The target is the Fe-S cluster assembly protein HesB from Actinomadura, or possibly one domain of it.

Target sequence: MLTLTDDAVTAISAMIAKPELPPRSGLRIAPREDDPESFFLILTSDPAPDDHVIDENGARIFLEPRAAKALADKSLHVRADGGGAIAFTLT

The starting design is a 64-residue minibinder: MLEEILEEFRKEAEKVVVEKLENGNYLIIVIYREGNKIRNKTYYYVPKEGELIYLFDFSLEVAQ

All structures and binding effects described here are predicted by computation, and none has been measured in the laboratory.

The binder's fourth strand runs alongside target residues 86 to 90, joined to them by backbone hydrogen bonds. From this strand, Phe56, Phe58, Leu60 and Val62 point into a hydrophobic surface that includes the target's Met15, Phe39, Leu41, Phe88 and Leu90. The binder's other strands cover the target's Phe40 to Ser45 and its loop around Glu20. Each mutant is built on, and compared with, the best design so far, called the current lead.

Are Leu21Met and Ile31His together likely to hurt the interaction with the target?

Prediction: Yes, they likely hurt it. Binder residue 21 trades the target's Pro22 for Glu20, while His31, like the isoleucine before it, only grazes the target's Ile42. The binder's Ile29 also loses Ile42. A polar ring may suit this greasy patch poorly, but either substitution could be responsible.

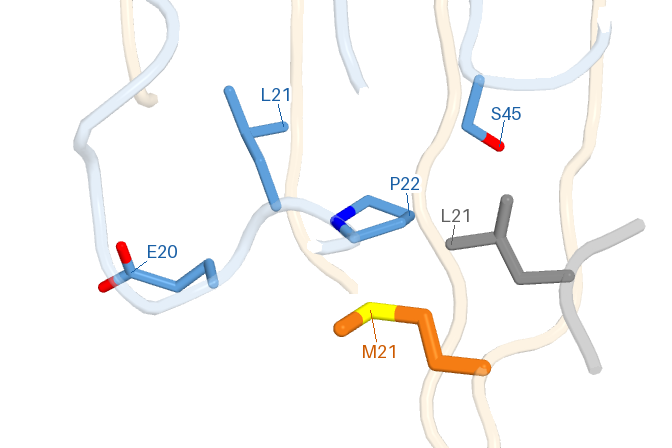
Leu21Met near the target's Glu20, Leu21 and Pro22, with the old side chain gray, the new one orange and target residues blue. Each close-up shows one of several predicted models, with close polar atoms joined by dashes; the text follows the consensus of the predictions, so the two can differ.

After Phe58Leu, does binding to the target go down?

Prediction: No, it goes up instead. On the fourth strand, phenylalanine touches the target's Met15, Leu41, Ile86 and Phe88. Leucine keeps Met15 and Leu41, gives up the other two and reaches the target's Leu27. A smaller, branched side chain seems to fit this pocket more comfortably than a rigid ring. This mutant becomes the current lead.

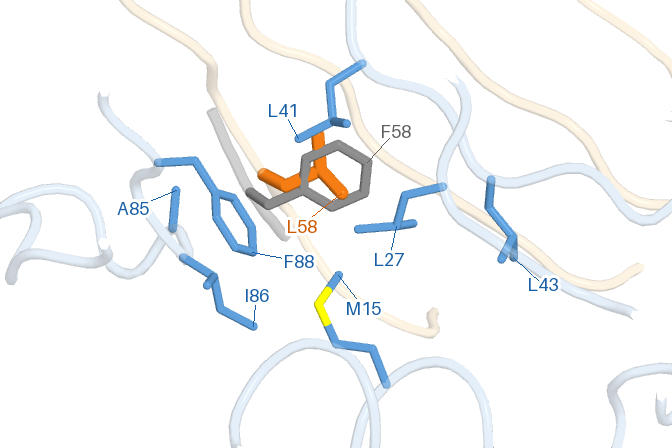
Phe58Leu among the target's Met15, Leu27, Leu41, Ile86 and Phe88.

If Ile29Thr were made, would binding suffer?

Prediction: No, it would hold about steady. On the second strand, isoleucine rests against the target's Ile42 and Leu43, whereas threonine reaches only Ile42. Its similar branched shape may preserve enough of the fit. With no clear gain, the current lead keeps Ile29.

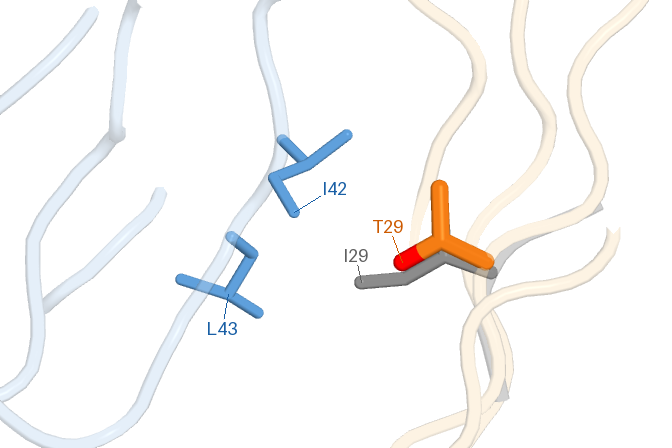
Ile29Thr beside the target's Ile42 and Leu43.

Is the combination of Leu27Ile and Asn40His likely to hurt the interaction?

Prediction: No, it should actually help. Binder residue 27, on the second strand, keeps the target's Leu43 and adds its Leu21. On the third strand, His40 preserves asparagine's hydrogen bond to the backbone of the target's Leu41 and also lays its ring against Phe40 and Leu41. Either added contact could explain the gain, and both substitutions are carried forward.

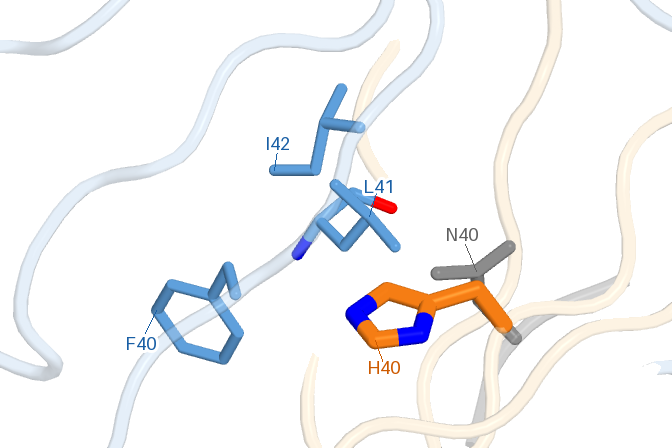
Asn40His next to the target's Phe40, Leu41 and Ile42.

After Phe56Leu, does binding go down?

Prediction: No, it stays roughly level. Leucine retains the target's Met15 and Lys18 but falls short of Leu43, and the binder's Ile27 loses the target's Leu21 and Leu43. These losses cost little, which suggests that position 56 need not be aromatic. The current lead is unchanged.

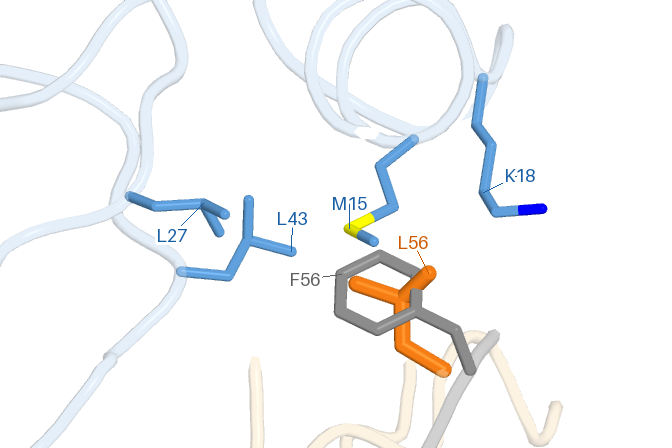
Phe56Leu with the target's Met15, Lys18 and Leu43.

If Lys37Arg and Asp57Glu were made, would binding suffer?

Prediction: No, binding would actually improve. In the current lead, the binder's Lys37 has no lasting hold on the target. Arginine hydrogen-bonds to the target's Thr89 and the backbone of Phe88, despite the like charge of Arg79 nearby. Glu57 behaves as aspartate does, touching the target's Ala85 and pairing backbones with Ile86. Arginine's new bonds are a plausible cause, though it is not tested alone. This pair joins the current lead.

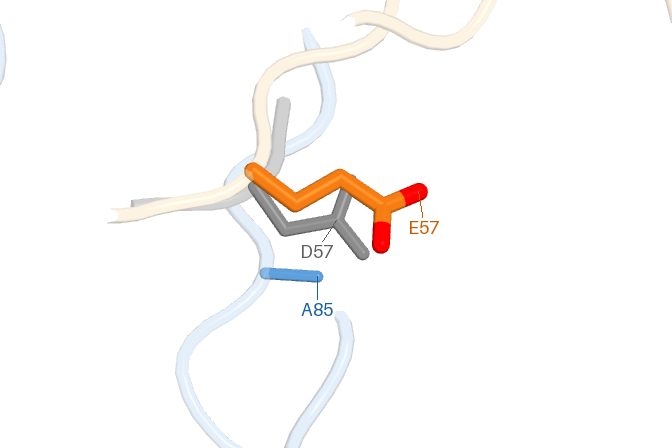
Asp57Glu beside the target's Ala85.

Are Arg33Glu and Val62His likely to hurt the interaction?

Prediction: Yes, they likely do. The binder's Arg33 forms a salt bridge with the target's Asp35 and a hydrogen bond with Ser38. Glutamate exchanges these for a salt bridge with the target's Arg32. His62 leaves valine's hydrophobic partners, the target's Phe39 and Leu90, for Ser38, and the binder's Glu61 loses its backbone bond to Leu90. The new charge pairing apparently cannot make up for the losses.

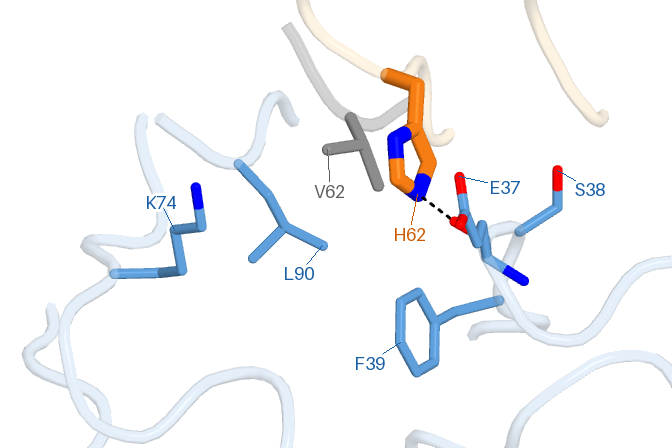
Val62His near the target's Ser38, Phe39 and Leu90.

After Glu57Pro, does binding go down?

Prediction: Yes, it goes down sharply. Proline still touches the target's Ala85, but the backbone hydrogen bond with Ile86 disappears, and the binder's Leu58 loses the target's Leu27. Proline has no amide hydrogen to donate and bends strands, so it probably disrupts the pairing between the two proteins.

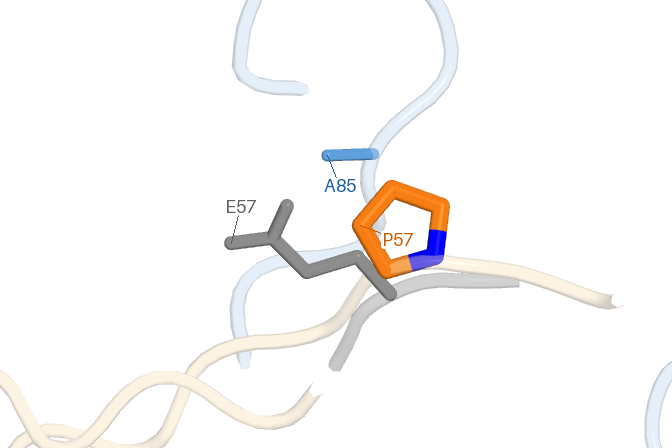
Glu57Pro beside the target's Ala85.

If His40Tyr were made, would binding suffer?

Prediction: Yes, it would suffer badly. Tyrosine keeps histidine's contacts, including the bond to the backbone of the target's Leu41, and adds Ile42. However, the binder's Ile31 parts from the target's Phe40 and Ile42. The larger ring may crowd out its neighbor, although the contacts do not fully explain so large a drop.

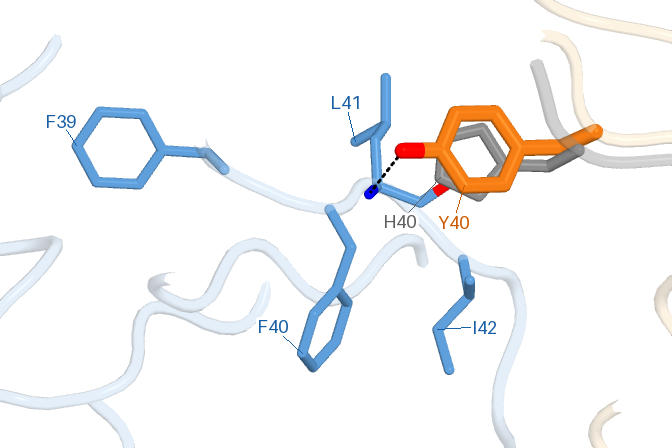
His40Tyr against the target's Phe39, Phe40, Leu41 and Ile42.

Are Leu58Met and Val62Trp likely to hurt the interaction?

Prediction: Yes, they likely hurt it a great deal. Met58 keeps leucine's partners and adds the target's Ile86, while Trp62 keeps Phe39 and Leu90 and adds Leu71. Meanwhile the binder's Ile31, Ile38 and Phe56 lose the target's Ile42, Phe39 and Leu43, respectively. The extra bulk may prop the interface apart, but the two substitutions cannot be judged separately.

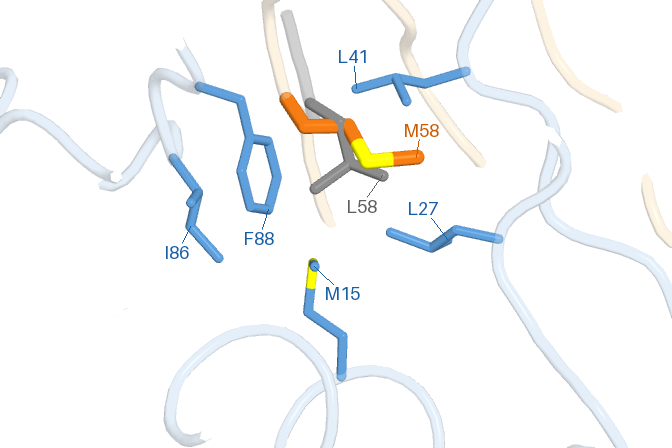
Leu58Met among the target's Met15, Leu27, Leu41, Ile86 and Phe88.

After Glu19Asp and Tyr44Asn, does binding go down?

Prediction: Yes, it falls steeply. From the first strand, the binder's Glu19 hydrogen-bonds to the target's Thr44 and Ser45. Aspartate carries the same charge but loses these bonds, probably because it is shorter. Asn44 still meets the target's Glu20, as tyrosine does, but has less surface to offer and may share the blame.

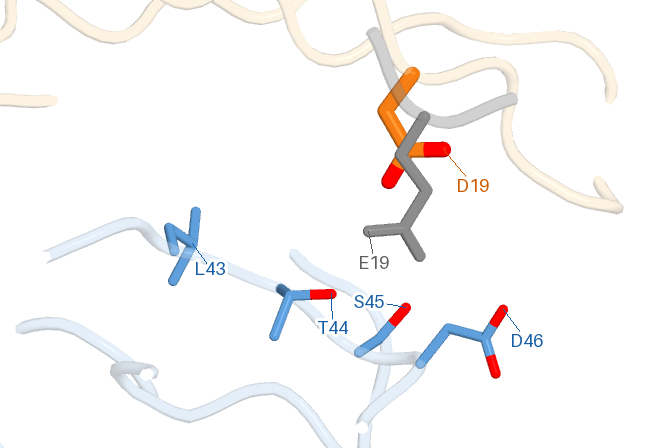
Glu19Asp near the target's Thr44, Ser45 and Asp46.

If Glu57Val and Leu58Pro were made, would binding suffer?

Prediction: Yes, it would suffer severely. The binder settles in a different position. Val57 turns to the target's Met15 and lacks the backbone bond with Ile86, while Pro58 loses leucine's reach to the target's Leu27 and Leu41. As at position 57, proline is the likely disruptor of the strand, though valine may contribute.

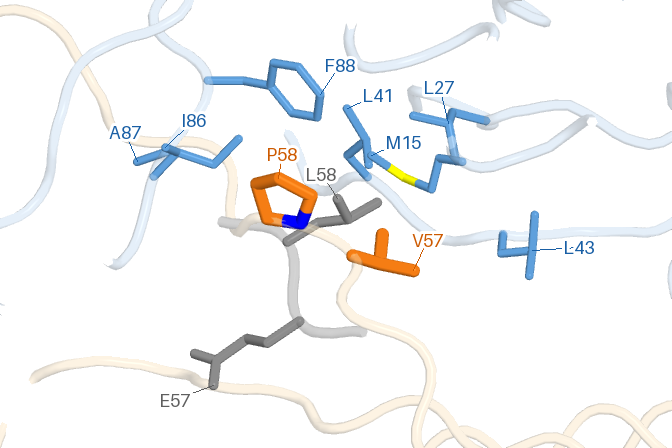
Glu57Val and Leu58Pro with the target's Met15, Leu27, Leu41, Ile86 and Phe88.

Are Lys15Ile and Ile38Leu likely to hurt the interaction?

Prediction: Yes, and probably by a wide margin. Ile15 leans on the target's Phe40, which lysine only brushes. Leu38 keeps Phe40 but swaps the target's Ser38 and Phe39 for Arg32, and the binder's Arg33 loses its bonds to Asp35 and Ser38. Leucine's different branching may disturb this corner, but the effect of Ile15 cannot be separated out.

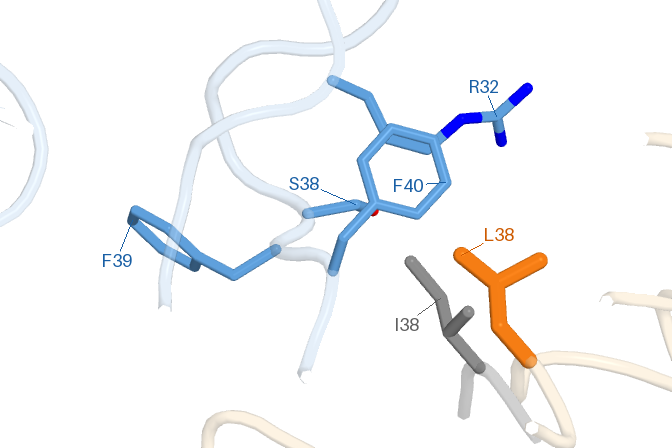
Ile38Leu near the target's Arg32, Ser38, Phe39 and Phe40.

After Ile28Val and Val46Arg, does binding go down?

Prediction: No, it stays about level. These binder positions, on the second and third strands, make no lasting contact with the target before or after, which probably explains why even an added charge is tolerated. Neither substitution is kept.

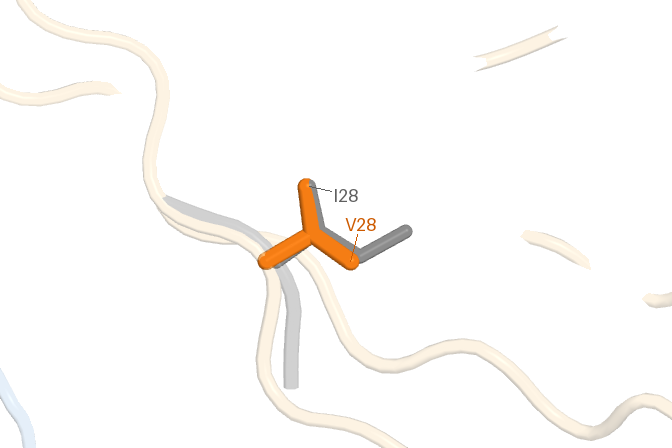
Ile28Val, with no target residue close enough to be drawn.

If Arg33Asn and Phe56Ile were made, would binding suffer?

Prediction: Yes, binding would suffer. Short, neutral Asn33 only skims the target's Arg32, giving up arginine's bonds to Asp35 and Ser38. Ile56 keeps the target's Lys18 and gains Ile86, but loses Met15 and Leu43. Since the tolerated Leu56 retains Met15, that contact may matter, as may the lost arginine.

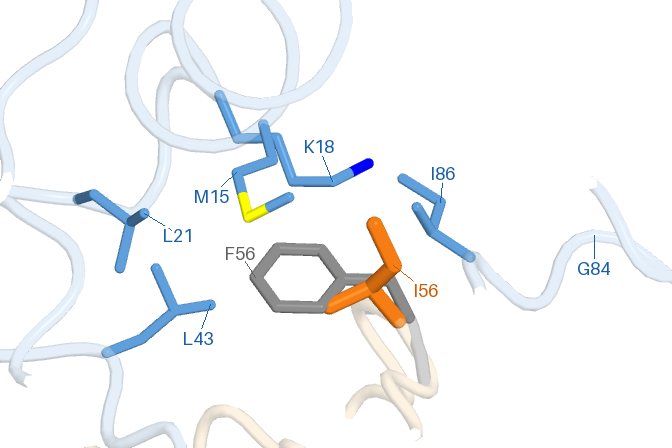
Phe56Ile among the target's Met15, Lys18, Leu43 and Ile86.

Are Tyr44Leu and Val62Glu likely to hurt the interaction?

Prediction: Yes, they likely hurt it greatly. Leu44 maintains tyrosine's contact with the target's Glu20. Glu62 loses the target's Phe39 and hardly reaches Leu90, and the binder's Ile38 also comes off Phe39. A charge is probably unwelcome on this hydrophobic patch, although losing the tyrosine ring could also count.

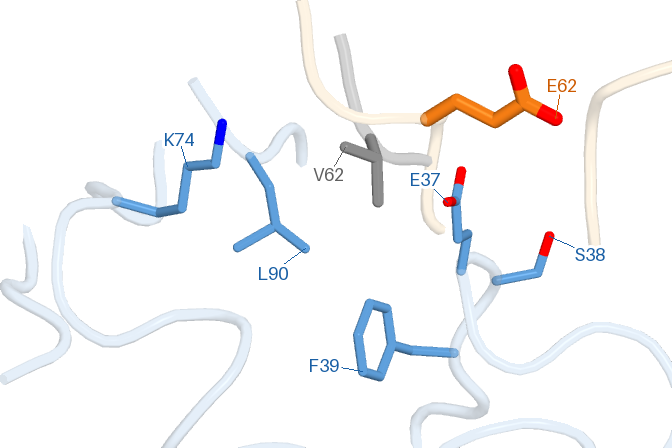
Val62Glu near the target's Ser38, Phe39 and Leu90.

After Glu14Gln and Glu19Lys, does binding go down?

Prediction: Yes, it drops a long way. Neutral Gln14 loses glutamate's salt bridge with the target's Arg32. Lys19 forms a salt bridge with the target's Asp46 but abandons the hydrogen bonds to Thr44 and Ser45. The new pairing seems a poor replacement for what the two glutamates provide.

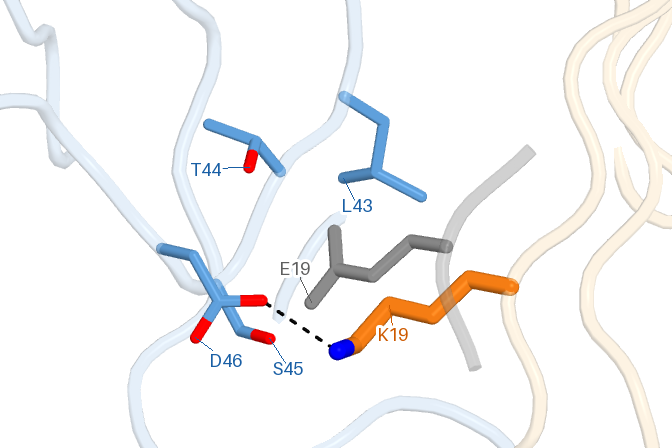
Glu19Lys near the target's Thr44, Ser45 and Asp46.

The best design overall carries Leu27Ile, Lys37Arg, Asn40His, Asp57Glu and Phe58Leu. It is predicted to bind far better than the starting design, and its interface is modelled with confidence.

Final sequence: MLEEILEEFRKEAEKVVVEKLENGNYIIIVIYREGNRIRHKTYYYVPKEGELIYLFELSLEVAQ

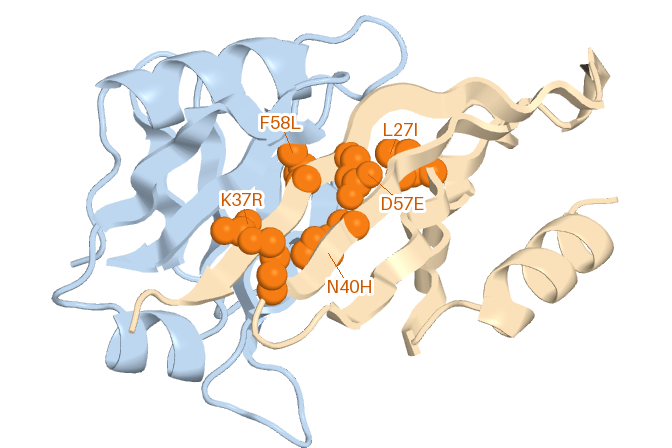
The final complex, with the target pale blue, the binder pale orange and side chains that differ from the start as orange spheres.

The predictions favor a binder whose residues 57 to 63 pair, backbone to backbone, with target residues 86 to 90, uninterrupted by proline. That strand needs hydrophobic side chains of moderate size: Leu58 against the target's Met15, Leu27 and Leu41, and Leu60 and Val62 against its Phe39 and Leu90. Position 56 accepts phenylalanine or leucine. Bulky, polar or charged replacements at 62 are disfavored, though each is seen only alongside another substitution.

Around the target's Phe40 to Leu43, the favored binder residues are isoleucines at 27, 31 and 38, isoleucine or threonine at 29, and histidine rather than tyrosine at 40. At the rim, the predictions favor keeping Tyr44 by the target's Glu20, along with long polar side chains: Glu14 for the target's Arg32, Glu19 for Thr44 and Ser45, Arg33 for Asp35 and Ser38, and Arg37 for Thr89 and the Phe88 backbone. Avoid shortening these or reversing their charges, and avoid adding bulk that gains a contact at its neighbors' expense.